The target is an N-acetyltransferase from Myxococcus.

Target sequence: MMRPAEERDAPALARIYNQAMKPGIYAVPVNKPVTAEDRVAWLKRFQPPFGAWVYETPSGDVQGWCSLIPFAVRPSYPGIAEISAYVDETHRASGIGGLLLACLVSEARKRGLRSLVSLAFEKNVVSISGCLQAGFRPMALLPDVATFGDHFETVAWIQKDLLEEDPPALRHLLEKGSSSRGGAR

Starting minibinder sequence: MTIEEGKKKAEEYMEKKGLKEKYEPKAEVANGQVIVALWRDGRLKEIVTVSLKSGSLKHWDVREGKLLEEI

A model of the two together, with the target as the first chain:
Amino acid sequence: MMRPAEERDAPALARIYNQAMKPGIYAVPVNKPVTAEDRVAWLKRFQPPFGAWVYETPSGDVQGWCSLIPFAVRPSYPGIAEISAYVDETHRASGIGGLLLACLVSEARKRGLRSLVSLAFEKNVVSISGCLQAGFRPMALLPDVATFGDHFETVAWIQKDLLEEDPPALRHLLEKGSSSRGGAR
Amino acid sequence: MTIEEGKKKAEEYMEKKGLKEKYEPKAEVANGQVIVALWRDGRLKEIVTVSLKSGSLKHWDVREGKLLEEI
């Protein structure tokens, strides 16, 4: 079940993010681990149209999270957000990543955004593949721009136009989410 | 389908298309899929995915963001 992230989720947000820092994953630059306190502070900084969401099991176990954050510091870019999505390492084969992307697309549309950007390491093939299947398209390769331990890595700029039709795989996930809300308002 | 069946489907497709001669393949499993990255000269050129749920195989040109084939 997808729901807005809350401050009580901060330990899970930190845990899952730190898993993505491990060498060979290529999801996040190798750096100092973040703390739960860092994530509480991070959650407090969200302003519309940005936000964060968690995937939570019926037992209350948070198995993934995603976010919409500012793409650039310039105020002239109000229609675009950068995405992040992270799945707990023991559940990466389970399809949660697709649900996180569907949540981001749905929430971004509700919030009036026009475009989403993923800045993914070129070696993060899982992220690139998921984005392609969700209708993102590459805009650029940025060679040697991201720190990764003691060297630099290439980043792919991959972007989705939220005004275009969704590919079938994403459309099916969006329909599954909306069908659980059937009935009267 | 099983992970093994998905890997076999991807392998057969790559052999049929001559992709193993053109690229350095690197496979992993994530998001309910077998994902084969096709590398050349240190750059990610193409991706082949096989959905474990549907069995559908997709072949992507990464640089163009284009679906080349779906089976």

Every structure and every effect on binding here is computed, not measured.

## Variant 1

If we introduce p.Glu28Ala, p.Leu44Gln and p.Glu64Leu into the starting binder, our first template, the predicted verdict is impaired binding. Binder Leu44 lies against target Glu122, Val125 and Ile128. Polar glutamine keeps the backbone hydrogen bond to Glu122 but gives up that packing, while Ala28 hardly reaches target Val126. Position 64 is peripheral, so lost packing is the likely cost.

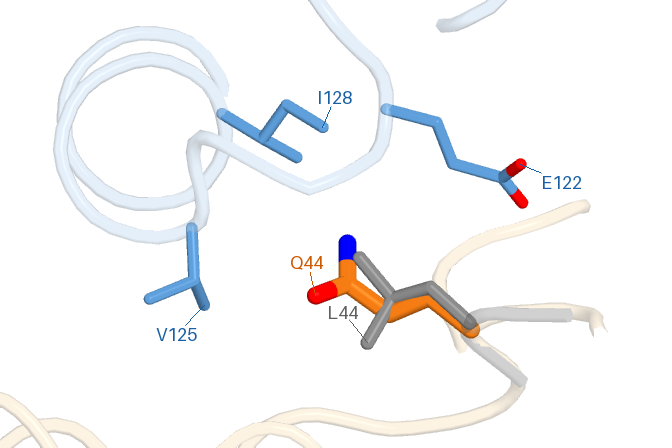
Binder p.Leu44Gln beside target Glu122, Val125 and Ile128, with the old side chain gray, the new one orange and target residues blue. Only one of the repeated predictions is pictured each time, with dashes for its possible hydrogen bonds; some don't hold up in repeat predictions, and the text doesn't count them.

## Variant 2

Summary for p.Ile35Gln, p.Leu44Ile and p.Glu64Arg: a large predicted setback. In the binder's second strand, Ile35 rests on target Val126 and Ser129, and glutamine trades this for a hydrogen bond to Ser129. Binder Ile44 shifts to target Lys123 and Val125, losing the backbone bond to Glu122. The new polar contact may be poor compensation.

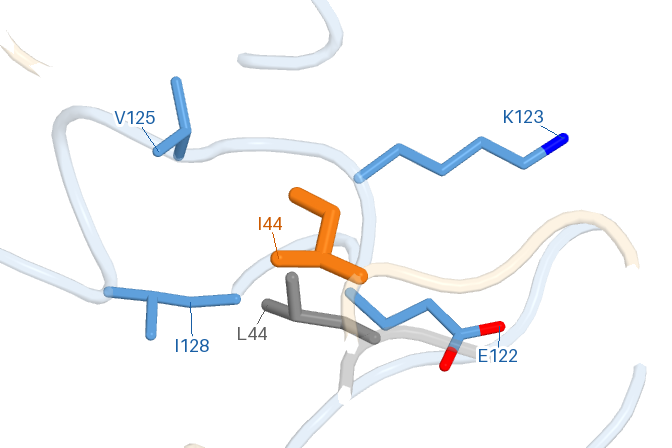
Binder p.Leu44Ile with target Glu122, Lys123, Val125 and Ile128.

## Variant 3

It seems that p.Gly32His and p.Leu44Ile, placed in the template, are strongly unfavorable to predicted binding. In a binder loop, His32 adds hydrogen bonds to the backbone of target Ala93 and Ser94. However, Ile44 misses target Ile128, and binder Glu28 and Ile47 leave target Val126 and Val125, respectively. Local gains may come at the expense of the wider fit.

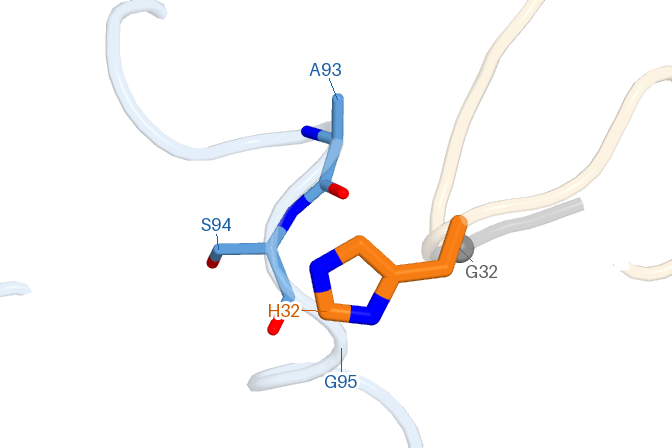
Binder p.Gly32His with target Ala93, Ser94 and Gly95.

## Variant 4

In the model, the variant with p.Gly32Ala, p.Lys58Met and p.Glu64Thr binds the target more tightly than the template does. Binder Ala32 keeps the backbone bond to target Ala93 and adds another to Ser94, perhaps because alanine restrains a loop that glycine leaves flexible. Met58 and Thr64 only graze the target. Binder Lys53 also no longer sits near the like-charged target Lys176, though Leu44 loses target Ile128. We cannot divide the credit, and all three mutations enter the template.

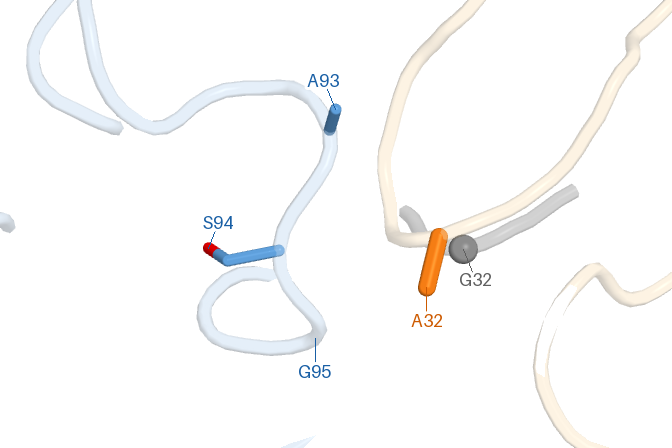
Binder p.Gly32Ala with target Ala93, Ser94 and Gly95.

## Variant 5

Seemingly, with p.Gln33Tyr, p.Lys53Tyr and p.Thr64Trp, predicted affinity is far lower than the template's. Binder Gln33 hydrogen-bonds to target Gln133, whereas tyrosine merely leans on it. The other new rings find no stable partner, and binder Ala32 loses its backbone bond to target Ala93. The added bulk appears to buy little while disturbing existing bonds.

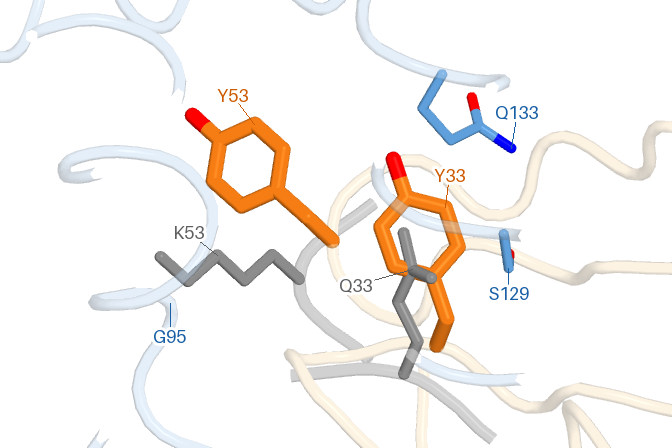
Binder p.Gln33Tyr and p.Lys53Tyr with target Gly95, Ser129 and Gln133.

## Variant 6

Predicted affinity after p.Ala37Tyr and p.Gly65Gln: sharply reduced. Binder Ala37 sits in the second strand against target Val125, and loop residue Gly65 skims target Leu132 and Pro138. The variant cannot be placed reliably, so we have no new contacts to read. Tyrosine may be too big for the space, but losing glycine's flexibility could also matter.

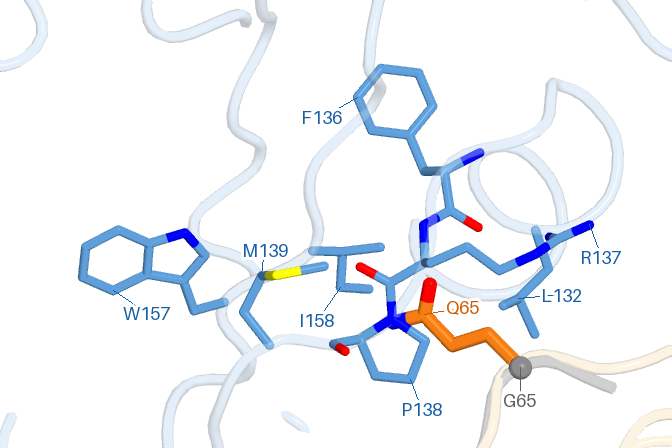
Binder p.Gly65Gln, laid onto the template's pose, near target Leu132, Pro138 and their neighbors.

## Variant 7

If we introduce p.Asn31Ala, p.Gln33Arg and p.Met58Ile, the predicted verdict is severe impairment. Binder residue 31 keeps its backbone bond to target Arg92 but loses the one to Ser94, and Ala32 lets go of target Ala93. The longer Arg33 bonds to target Ser129 instead of Gln133, while Ile58 stays marginal. As in variant 5, replacing Gln33 coincides with a loosened neighboring loop.

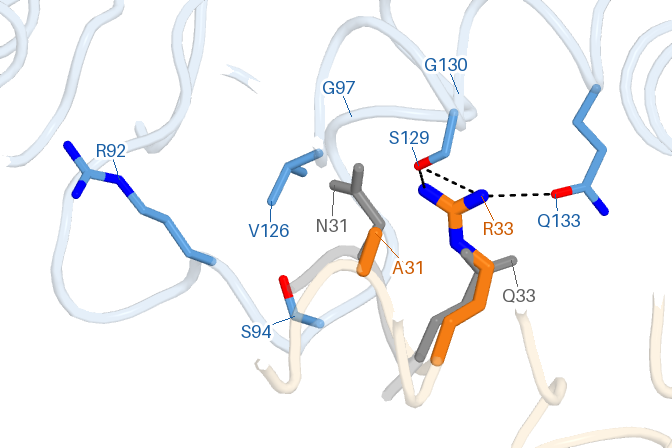
Binder p.Asn31Ala and p.Gln33Arg near target Arg92, Ser94, Ser129 and Gln133.

## Variant 8

Summary for p.Gly6Ala and p.Lys53Glu: a predicted improvement. The contacts do not explain it, since binder position 6 has no lasting target contact and position 53 just brushes target Gly95, before and after. Alanine may stabilize the binder's first helix, and glutamate may suit the positive charge of target Lys176. Both mutations join the template.

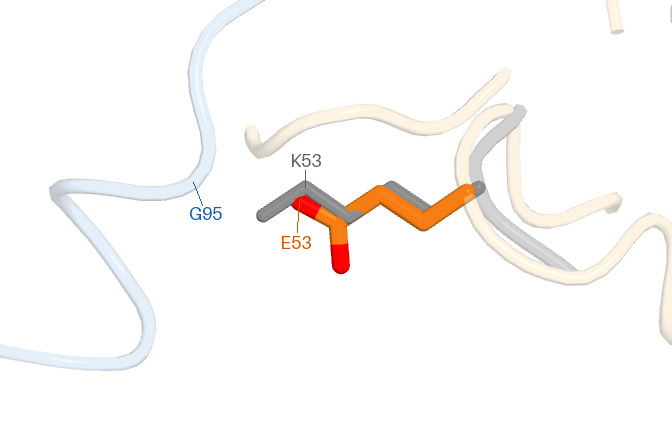
Binder p.Lys53Glu with target Gly95.

## Variant 9

It seems that p.Ala32Pro and p.Ile47Leu are highly unfavorable to modelled binding. Proline has no backbone NH to donate and restricts the loop's shape. Consistent with that, binder residue 32 loses its bonds to target Ala93 and Ser94, and Asn31 loses its bond to target Arg92. In the third strand, Leu47 keeps target Ser129 but misses Val125, so both regions may contribute.

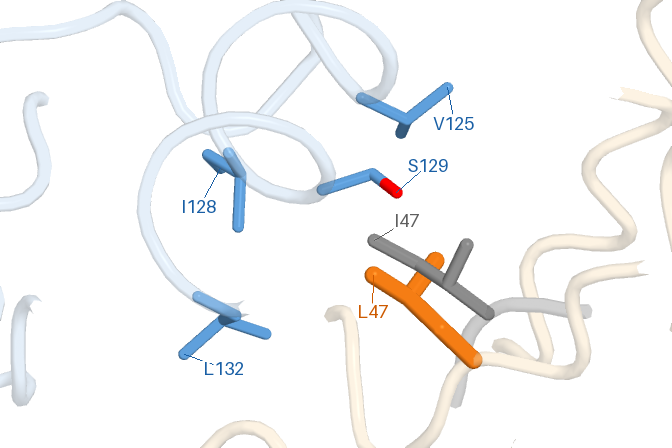
Binder p.Ile47Leu with target Val125, Ile128, Ser129 and Leu132.

## Variant 10

The variant with p.Ala32Leu, p.Arg43Gln and p.Leu44Phe is predicted to bind much less tightly than the template. Neutral glutamine removes binder Arg43's salt bridge with target Glu122, a plausible cost. Leu32 reaches target Gly95 but drops its backbone bond to Ser94. Phe44 gains target Ile128, yet binder Ile47 comes off target Val125.

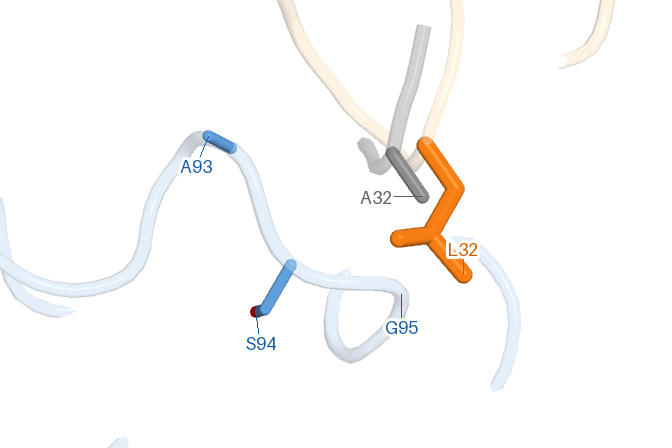
Binder p.Ala32Leu with target Ala93, Ser94 and Gly95.

## Variant 11

Seemingly, p.Ala37Glu, p.Leu44Phe and p.Val62Gln leave computed affinity far below the template's. Binder Glu37 still touches target Val125, but puts a charge against a hydrophobic side chain. Phe44 reaches target Ile128 while losing both its packing and its backbone bond with Glu122, and binder Trp39 leaves Glu122 too. Gln62 remains peripheral. I suspect that both the charge and the lost grip on Glu122 hurt.

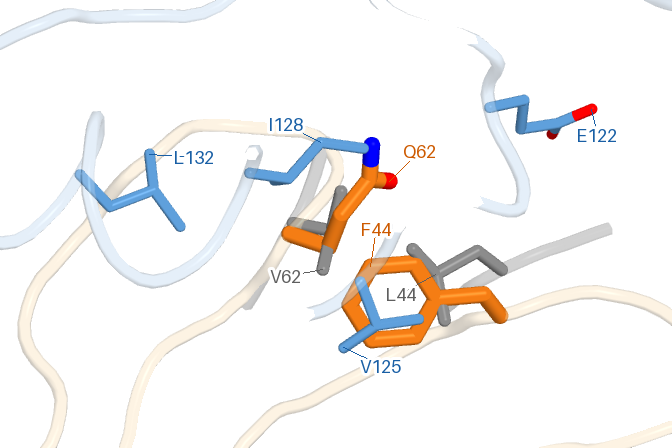
Binder p.Leu44Phe and p.Val62Gln with target Glu122, Val125, Ile128 and Leu132.

## Variant 12

Expected affinity after p.Ala37Arg, p.Arg43Lys and p.Leu44Phe: greatly reduced. No trustworthy complex emerges, so we can only reason from the template. Lys43 keeps its positive charge, but binder positions 37 and 44 both grow beside target Val125. Crowding would fit tyrosine, glutamate and arginine alike at 37, though none is tested alone.

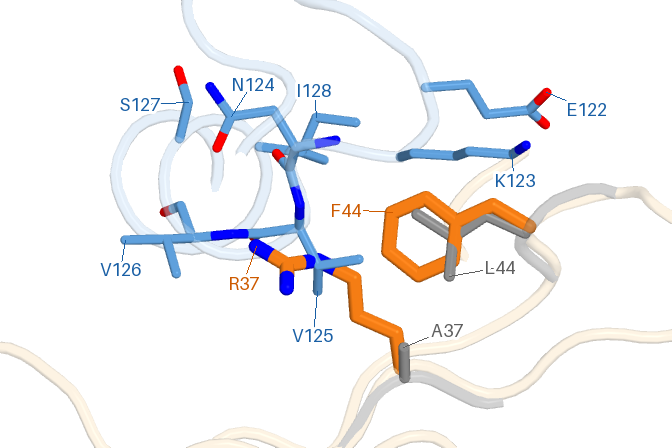
Binder p.Leu44Phe and p.Ala37Arg, laid onto the template's pose, with target Glu122 through Ile128.

## Variant 13

If we introduce p.Ala30Val and p.Arg63Lys, the predicted verdict is a major impairment. Binder residue 30, in the first strand, still meets target Val126, but Glu28 loses Val126 and Val29 loses target Ala93. Position 63 only skims target Pro138 either way. The branched valine may therefore be nudging the strand away from the target.

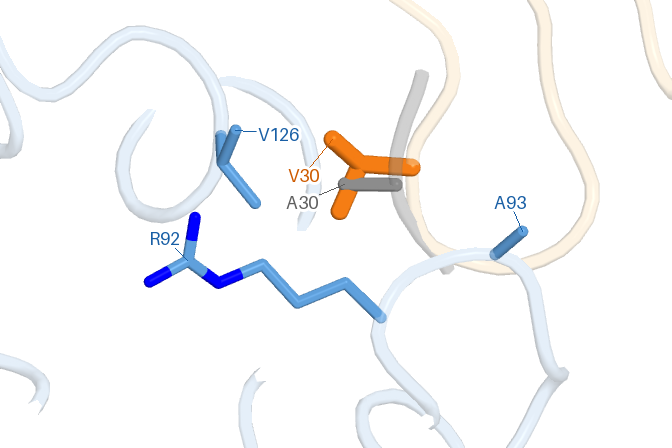
Binder p.Ala30Val with target Arg92, Ala93 and Val126.

## Variant 14

Summary for p.Glu28Tyr, p.Ala30Thr and p.Trp60Tyr: a large setback in predicted binding. Binder Tyr60 preserves the packing on target Leu132 and Gln133, and Thr30 stays on target Val126, but Tyr28 moves from Val126 to Val125. Although binder Thr49 gains a hydrogen bond to target Gln133, Asn31 and Ala32 lose their backbone bonds to target Arg92 and Ala93. Threonine branches like valine, again suggesting limited room at 30.

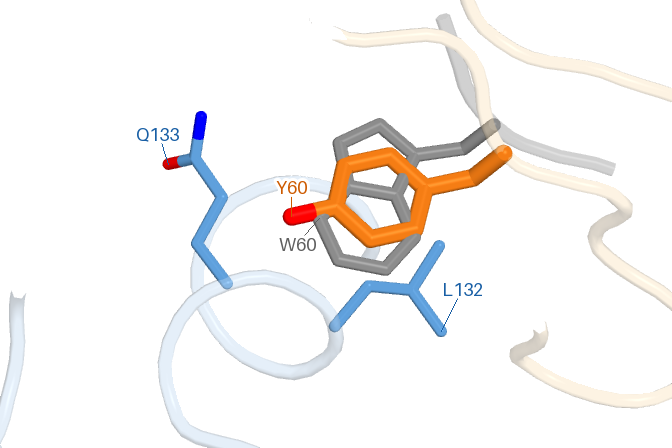
Binder p.Trp60Tyr with target Leu132 and Gln133.

## Variant 15

It seems that p.Ala37Gly, p.Thr49Ala and p.Trp60Phe, placed in the template, are favorable to predicted binding. All three shrink a side chain. Binder Phe60 still covers target Leu132 and Gln133, and Ala49 stays in light contact with Ser129 and Gln133. Gly37 largely withdraws from target Val125, while binder Trp39 gains Val125, Ile47 gains target Ile128, and Asn31 bonds to the backbone of target Ser94. Trimming may let the neighbors settle closer. All three mutations are kept.

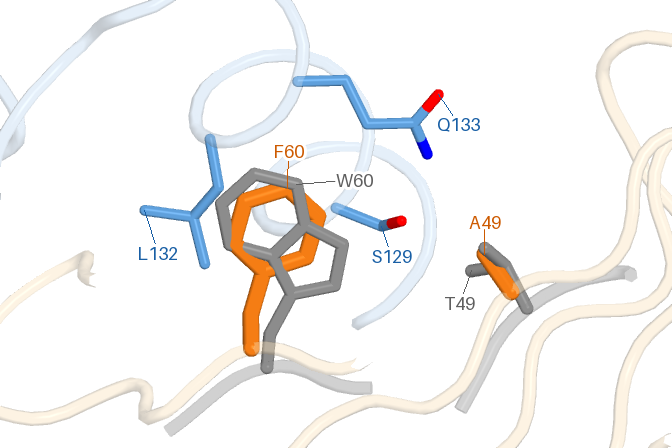
Binder p.Trp60Phe and p.Thr49Ala with target Ser129, Leu132 and Gln133.

## What this target wants

Variant 15 is our best design, with a confidently modelled interface and far better predicted binding than the start. It carries p.Gly6Ala, p.Gly32Ala, p.Ala37Gly, p.Thr49Ala, p.Lys53Glu, p.Lys58Met, p.Trp60Phe and p.Glu64Thr.

Final sequence: MTIEEAKKKAEEYMEKKGLKEKYEPKAEVANAQVIVGLWRDGRLKEIVAVSLESGSLMHFDVRTGKLLEEI

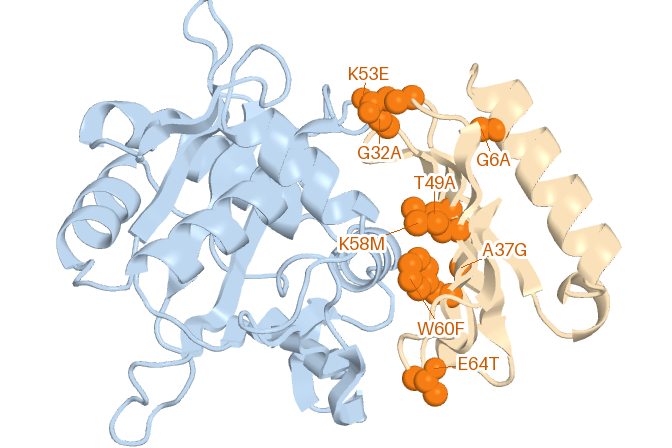
The final complex, with the target pale blue, the binder pale orange and side chains that differ from the start as orange spheres.

Because mutations always come in groups, preferences at single positions are inferences. The predictions favor a hydrophobic binder sheet against the target helix bearing Val125, Val126, Ile128, Ser129 and Leu132. Binder Ile35, Trp39, Leu44 and Ile47 supply the packing, along with an aromatic ring at 60, while positions 30 and 37 stay small.

Beside that sheet, they favor binder Asn31 and Ala32 pairing backbone to backbone with the target loop from Arg92 to Ser94, and Gln33 hydrogen-bonding to target Gln133. Complementary charges complete the final model, with binder Arg43 meeting target Glu122, binder Glu28 meeting target Arg92, and binder Glu53 meeting target Lys176.

The predictions argue against bulk or charge at binder position 37, branching at 30, proline or large side chains at 32, and replacing Gln33 or Leu44. Above all, they disfavor gaining a local contact at the cost of the loop's backbone bonds or the sheet's close fit.